Side-chain substitutions in an antibody against UPF0102 protein D6706_17615

The target is UPF0102 protein D6706_17615 from Chloroflexota.

Target sequence: MKHLNKRPKKSNKRGHQKKLGAWGESLAATHLKAKGYTILARNWRCAVGEIDLVAQVGETVVFVEVKTRRGRGYGTPEEGITRRKAQQLWQLAEMYLAEHELGDVDWQIDLVAVELDEQGKLLRCEHVPNVVWGW

Starting antibody Fv, numbered sequentially along each chain: VH: QVQLVQSGAEVKKPGASVKVSCKASGYTFTDYYIHWVRQAPGQGLEWMGYIVPLTGITKYAQNFQDRVTMTRDTSISTAYMELSRLRSDDTAVYYCAREARRWGYKIGLDYWGQGTTVTVSS VL: DIVMSQSPSSLSASVGDRVTITCKSSQSLLNSHKNRNKLAWYQQKPGKSPKLLIYWASNRESGVPDRFSGSGSGTDFTLTISSLQPEDFATYYCQQYYSGYTFGQGTKLEIK

The two are predicted to dock like this:
């Protein structure tokens, strides 16, 4: 399948970065599907921001933050999510649930860290479930 | 020492409204849902709805949908339930209760207010 | 909406007895992710607020004596008190929180 880089409006690095991020999210979705998750939405937006992936496993809705990185640096999934980002993701999750009449379900927020080389080849994919806990 | 402290007893006439407050302490108010549950004299527990304090989003039981309003004031860690067009069969003790989640999964109503008696009589 | 049925409506038992209260739901309460049944049990003493005893059908809340246990999965659930104590005189409610929130009608436990 052809590489999806078709947007050379700004520098080629920004076009590659945008396609690399979208590629990372696609790889994260594939990783989750292999683990038995169903993808419900991608890049869901509302007034307060965006959720990278919305998935489901069993009767649990999973809100996924995807972090895509280039190179072989040791960024760990445990770098985690700042308190501010966690609160934003919680708010986004509740808005999604309300809009889709899912306010009653179990839900969680997961992190997927995707490390790619400059060619978009997967170096590492780490799924860290339930990264937002009691605060 | 999680506490939910509710406002005092109310006596109302049919057709009036009542607003019950529930002040939370001992935890971060915006981390937990607040539910409202009522109990008529000699009867069981009846779920009325919840509010998400972080966002203000609510869900109401079907039979209260057109008469109940739930709100909160995060600056004073207080939830409110207002029931309008009161009838004599709305006489009950009204409880607020906190719903906990463990790892994002609901576990039930782990702390309850002391209850507020609302009496509706002509 | 999910309907919850408790039985019996009331029962009398002696101190030291093993008592069993059942709760049935009109549909499965099992979230297959982590195999969690969305069912709780509450105790309510006269004039007091309800107290959470059991969550996820079988998990005891902190501070609840180990004579209280919950079991069951799917649609059929049981609260058991293995050796009844005088302070267990109360009304017991199950509650589903799988879809919406529904209490059973309650079981009044009287101690002889």
């Amino acid at each position: 399948m052809k590489h999806l880089n078709k947007r050379p409006k700004k520098s080629n690095k920004r076009g590659h970065q945008k396609k690399l991020g979208a590629w990372g999210e696609s790889l994260a979705a594939t990783h989750l599907k292999a683990k038995g998750y169903t993808i419900l939405a991608r890049n869901w937006r509302c007034a307060v921001g965006e959720i990278d992936l919305v998935a489901q496993v069993g009767e649990t809705v999973v809100f996924v933050e995807v972090k895509t990185r280039r190179g072989r640096g040791y960024g760990t999934p445990e770098e985690g999510i700042t308190r501010r980002k966690a609160q934003q993701l919680w708010q986004l999750a509740e808005m999604y649930l309300a809009e889709h009449e899912l306010g009653d379900v179990d839900w969680q927020i997961d992190l997927v860290a995707v490390e790619l080389d400059e060619q978009g080849k997967l170096l590492r994919c780490e799924h860290v479930p339930n990264v937002v806990w009691g605060w | 020492q999680v506490q939910l402290v509710q406002s005092g007893a109310e006596v109302k006439k049919p057709g009036a409204s009542v607003k019950v407050s529930c002040k939370a302490s001992g935890y971060t108010f915006t981390d937990y849902y607040i539910h409202w549950v009522r109990q008529a004299p000699g009867q069981g527990l009846e779920w009325m709805g919840y509010i998400v304090p972080l966002t203000g989003i609510t869900k109401y039981a079907q039979n209260f949908q057109d008469r109940v309003t739930m709100t909160r004031d995060t600056s004073i860690s207080t939830a409110y339930m207002e029931l309008s067009r009161l009838r004599s069969d709305d006489t009950a003790v009204y409880y607020c209760a906190r719903e906990a989640r463990r790892w994002g999964y609901k576990i039930g109503l782990d702390y309850w207010g002391q209850g507020t008696t609302v009496t509706v009589s002509s | 909406d999910i309907v919850m049925s408790q039985s019996p409506s009331s029962l009398s038992a002696s101190v030291g007895d093993r008592v069993t209260i059942t709760c049935k739901s009109s549909q499965s309460l099992l979230n297959s992710h982590k195999n969690r049944n969305k069912l709780a049990w509450y105790q309510q003493k006269p004039g007091k607020s309800p107290k959470l005893l059991i969550y996820w059908a079988s998990n005891r809340e902190s501070g609840v004596p180990d004579r209280f246990s919950g079991s069951g999965s799917g649609t059929d659930f049981t609260l058991t008190i293995s050796s009844l104590q005088p302070e267990d005189f109360a009304t017991y409610y199950c509650q589903q929180y799988y879809s919406g929130y529904t209490f059973g009608q309650g079981t009044k436990l009287e101690i002889k």

All structures and outcomes here are computed predictions, and none has been confirmed by experiment.

1. The first variant combines heavy-chain W103G with light-chain R36I. The tryptophan rests against target N130 and W133, with a backbone hydrogen bond to N130, while the arginine has no stable contact with the target. Of the starting design and this variant, the better predicted binder is the variant, and both substitutions are carried forward. The glycine forms a backbone-to-backbone hydrogen bond with target W133, and the isoleucine makes no lasting contact. Hydrogen bonds from heavy-chain K106 to target D106 and light-chain H33 to target T60 are lost. Removing the large ring may let the two backbones meet, although neither substitution is tested alone.

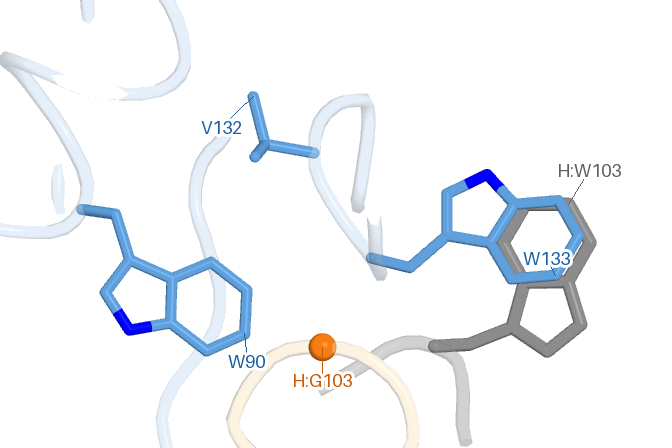
Heavy-chain W103G near target W90, V132 and W133, with the old binder overlaid on the new pose, the old side chain gray, the new residue orange and the target blue. Only one of the repeated predictions is pictured each time, with dashes for its possible hydrogen bonds; the text counts only contacts that most of the models share.

2. Heavy-chain G104K replaces a glycine whose backbone hydrogen-bonds to that of target W107. With the best design so far as the baseline, the substitution sharply lowers predicted affinity and is discarded. No reliable pose emerges, so the new contacts are unknown. A close approach between backbones plausibly leaves no room for lysine, or requires a loop shape that glycine adopts more easily.

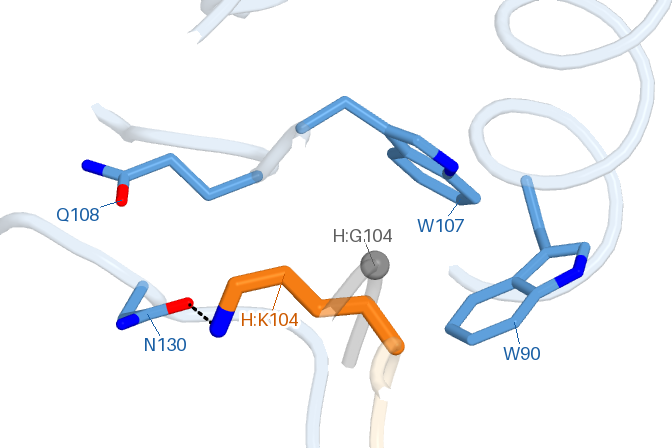
Heavy-chain G104K with target W90, W107, Q108 and N130.

3. Heavy-chain Y50T replaces a tyrosine that hydrogen-bonds to the backbone of target G103. In terms of predicted binding, it is neither a gain nor a loss relative to the best design so far, which keeps its tyrosine. Threonine makes no consistent contact, and heavy-chain K106 and light-chain K38 lose their packing against target D104 and D106, respectively. These interactions appear dispensable in this setting.

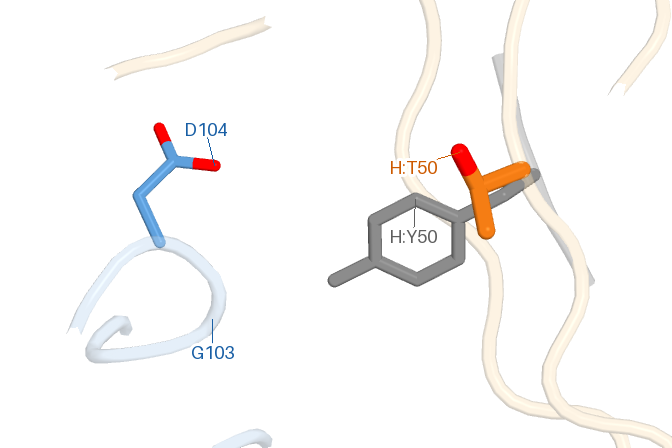
Heavy-chain Y50T beside target G103 and D104.

4. Heavy-chain Y33H and T55S are made together. The tyrosine lies against target E94 and hydrogen-bonds to it, while the threonine only grazes target Q91 and E94. The calculations indicate that the pair favors complex formation, and both join the best design so far. Histidine preserves the hydrogen bond, and serine brushes target M95 and A98. Nearby, heavy-chain Y50 settles against target G103 and D104 and moves its hydrogen bond to the D104 backbone, while heavy-chain K59 and light-chain G100 each lose a contact with that aspartate. Smaller side chains may fit the target helix more comfortably, but the credit cannot be divided.

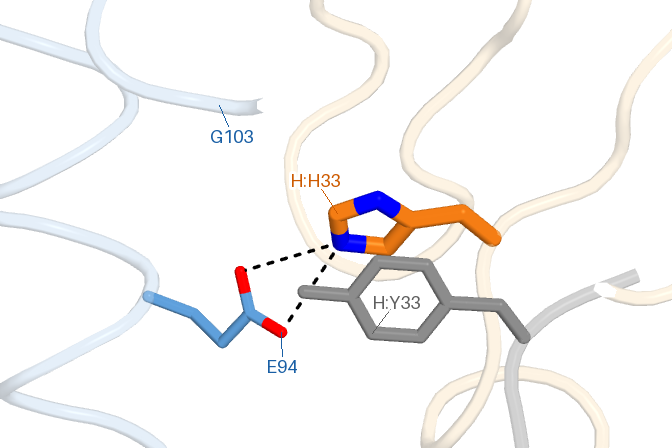
Heavy-chain Y33H with target E94 and G103.

5. This variant pairs heavy-chain Y105K with light-chain K34N. The tyrosine lies across target T60, D106 and Q108 and hydrogen-bonds to Q108, whereas the lysine just reaches target Q108 and N130. If the pair goes ahead, the best design so far is expected to remain the better binder, so neither is kept. The new heavy-chain lysine touches target D106 and hydrogen-bonds to N130, and the asparagine hydrogen-bonds to target D106. These bonds, even with extra packing by heavy-chain L54 and R101, probably cannot replace the broad fit of the aromatic ring.

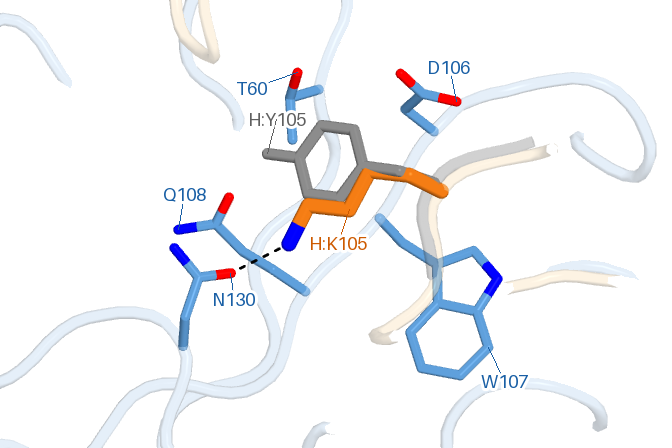
Heavy-chain Y105K among target T60, D106, W107, Q108 and N130.

6. Heavy-chain R101Y and Y105S replace that same tyrosine and an arginine that hydrogen-bonds to the backbone of target G103 and V105. Of the two designs, the best so far is by a wide margin the better predicted binder, and it stays. In the variant the pose shifts: the new tyrosine leans on target W90, the serine scarcely meets target D106, and heavy-chain Y50 loses its hold on target G103 and D104. Removing two anchors at once likely unseats the antibody.

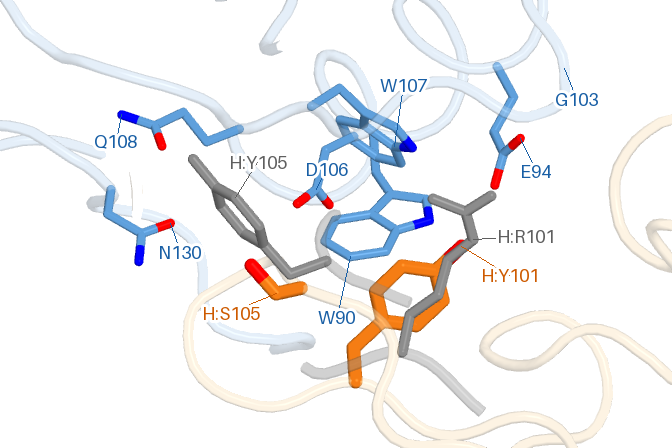
Heavy-chain R101Y and Y105S with target W90, E94, G103, D106, W107, Q108 and N130.

7. Heavy-chain Y50F and R101K alter two residues on one target loop. The tyrosine contacts target G103 and D104, and the arginine bonds to the backbone of G103 and V105. Against the best design so far, the pair lowers predicted affinity and is dropped. Phenylalanine retains only the packing on target G103, while lysine turns to target W90 and forms a salt bridge with E94. The light chain gains hydrogen bonds to target E59 and D104. Since the earlier loss of this tyrosine is tolerated, the likelier cost is the arginine's backbone bonding, though that comparison involves a different background.

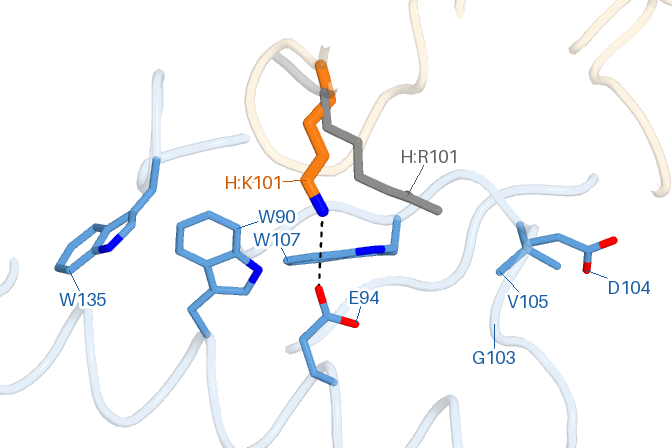
Heavy-chain R101K with target W90, E94, G103, D104, V105, W107 and W135.

8. Heavy-chain I57S replaces an isoleucine that sits against target A98. In terms of modelled binding, it is an improvement over the best design so far and is carried forward. Serine touches the same alanine, so the contacts do not explain the gain. A small polar residue may simply be easier to accommodate beside the helix.

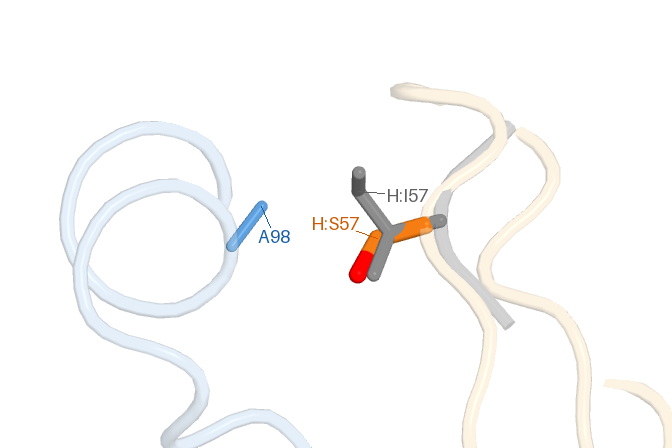
Heavy-chain I57S beside target A98.

9. Heavy-chain S55Y puts an aromatic ring in place of a serine that lightly touches target M95 and A98. The calculations indicate that it disfavors complex formation, so serine stays. Tyrosine presses on both helix residues, but heavy-chain S57 loses its contact with target A98. The ring probably gains its own contacts by crowding its neighbor away.

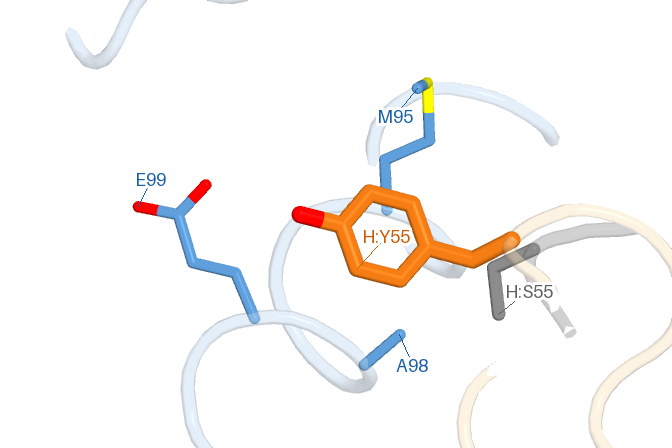
Heavy-chain S55Y with target M95, A98 and E99.

10. Light-chain K34R and K38R exchange two lysines for arginines. The first lysine skims target Q108 and N130, and the second lies against target D106 in a salt bridge. If both go ahead, the best design so far is predicted to be roughly matched, and it is left unchanged. Light-chain R34 remains peripheral, while R38 bridges to target E59 as well as D106. Light-chain N31 loses its hydrogen bond to that aspartate, which may offset the added salt bridge.

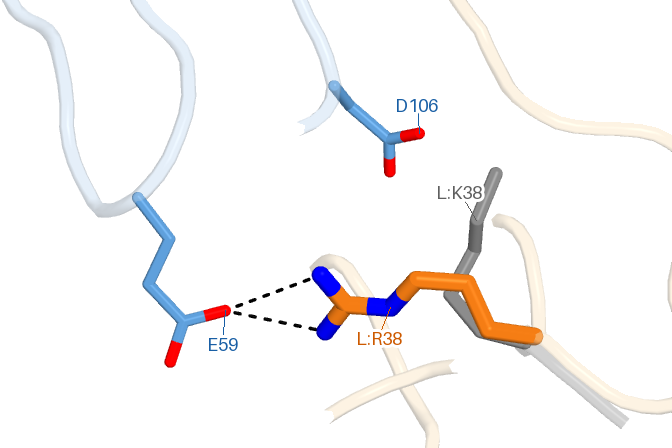
Light-chain K38R with target E59 and D106.

11. Heavy-chain H33Y is combined with heavy-chain K106R. The histidine hydrogen-bonds to target E94, and the lysine touches target D104, bonds to its backbone and uses its own backbone to bond to D106. Between the variant and the best design so far, the better predicted binder is the latter, which is retained. The new residues keep those bonds, with tyrosine also engaging target G103 and arginine adding contact with target V105 and a salt bridge to D106. However, heavy-chain S57 leaves target A98, and heavy-chain R101 loses its bond to target V105. Either larger side chain may be displacing useful neighbors.

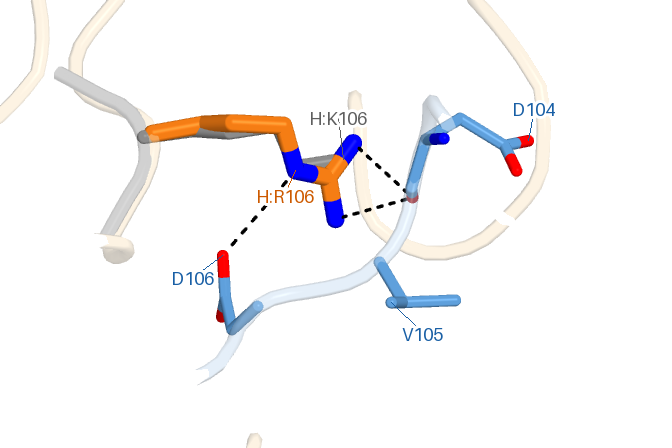
Heavy-chain K106R beside target D104, V105 and D106.

12. Heavy-chain G103I and light-chain K38M replace the glycine bonded to the backbone of target W133 and the lysine paired with target D106. With the best design so far as the baseline, they greatly lower computed affinity and are rejected. The pose shifts, and neither new residue holds a contact with the target. Branched isoleucine may block the backbone approach, and uncharged methionine cannot form a salt bridge, but their separate costs are unknown.

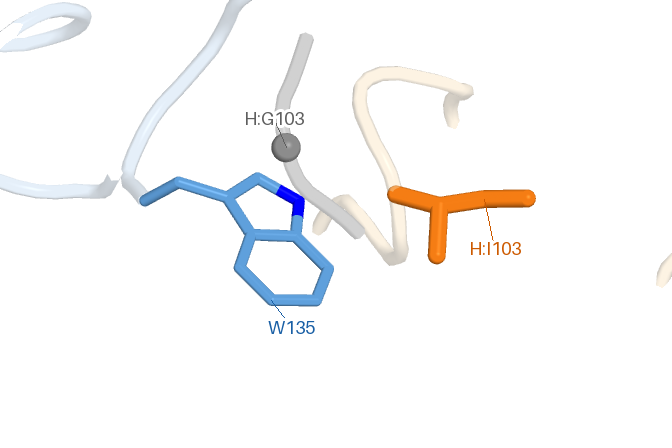
Heavy-chain G103I near target W135, with the old binder overlaid on the new pose.

13. Heavy-chain S55G and R101G replace the serine at the edge of target M95 and A98 and the arginine bonded to target G103 and V105. In terms of predicted binding, this is a step backward from the best design so far, and neither is adopted. Neither glycine maintains a target contact. Heavy-chain Y50 and S57 lose some packing, and heavy-chain K106 moves its hydrogen bond from target D104 to G103. The missing arginine is the likelier cause, consistent with variants 6 and 7, although it is never replaced alone.

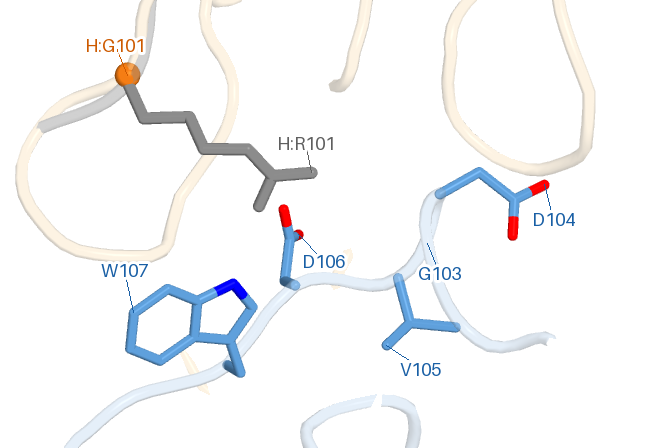
Heavy-chain R101G with target G103, D104, V105, D106 and W107.

14. Heavy-chain Y105R and light-chain Y101E replace two tyrosines, the first spanning target T60, D106 and Q108 and the second resting on target D104. The calculations indicate that the pair disfavors complex formation, so both tyrosines remain. Arginine keeps the contact with target D106 and the bond to Q108, but no longer lies against T60 or Q108. Glutamate places a negative charge near target D104, which gains a salt bridge to heavy-chain K106 but loses heavy-chain Y50. Charge repulsion and reduced aromatic packing may both contribute.

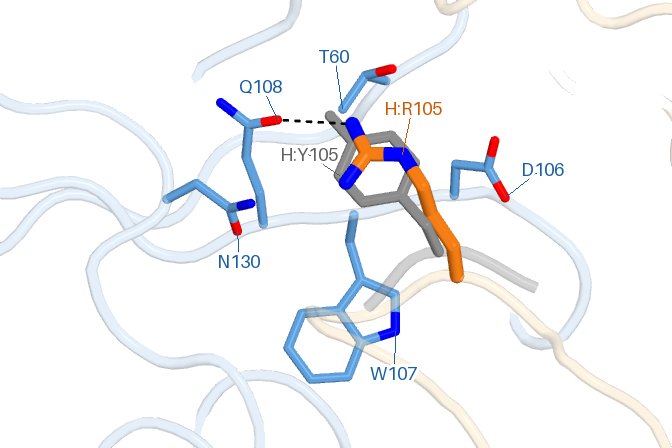
Heavy-chain Y105R among target T60, D106, W107, Q108 and N130.

The best design overall is variant 8, which is predicted to bind far better than the start. It carries heavy-chain Y33H, T55S, I57S and W103G and light-chain R36I.

Final sequence: VH: QVQLVQSGAEVKKPGASVKVSCKASGYTFTDYHIHWVRQAPGQGLEWMGYIVPLSGSTKYAQNFQDRVTMTRDTSISTAYMELSRLRSDDTAVYYCAREARRGGYKIGLDYWGQGTTVTVSS VL: DIVMSQSPSSLSASVGDRVTITCKSSQSLLNSHKNINKLAWYQQKPGKSPKLLIYWASNRESGVPDRFSGSGSGTDFTLTISSLQPEDFATYYCQQYYSGYTFGQGTKLEIK

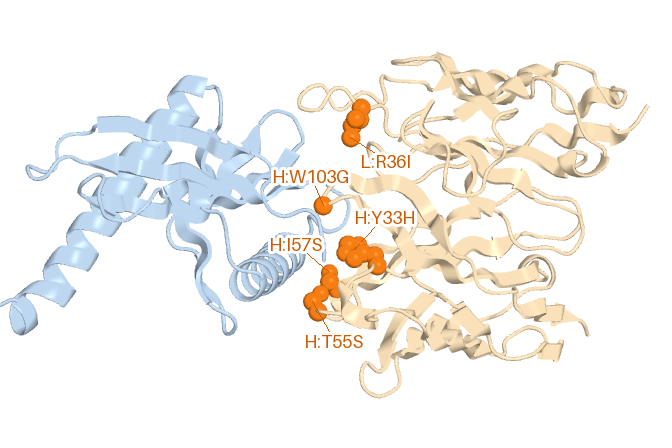
The final complex, with the target pale blue, the binder pale orange and the side chains that differ from the start as orange spheres.

The predictions favor a binder that closely follows target residues G103 to Q108. In the heavy chain, this means glycines at 103 and 104 for backbone pairing with target W133 and W107, arginine at 101 to donate hydrogen bonds to the target backbone, and tyrosine at 105 to cover target T60, D106 and Q108. Lysines at heavy-chain 59 and 106 and light-chain 38 meet the acidic target D104 and D106, and arginine appears acceptable at the light-chain site. Along the target helix, the favored set is heavy-chain H33, bonded to target E94, with small serines at heavy-chain 55 and 57. Only the gain from S57 is shown in isolation.

The predictions argue against bulk at heavy-chain 55 and 104. On the less certain evidence of paired substitutions, they also argue against bulk at heavy-chain 103, replacing heavy-chain R101 or Y105, removing the charge at light-chain 38, and placing an acidic residue beside target D104.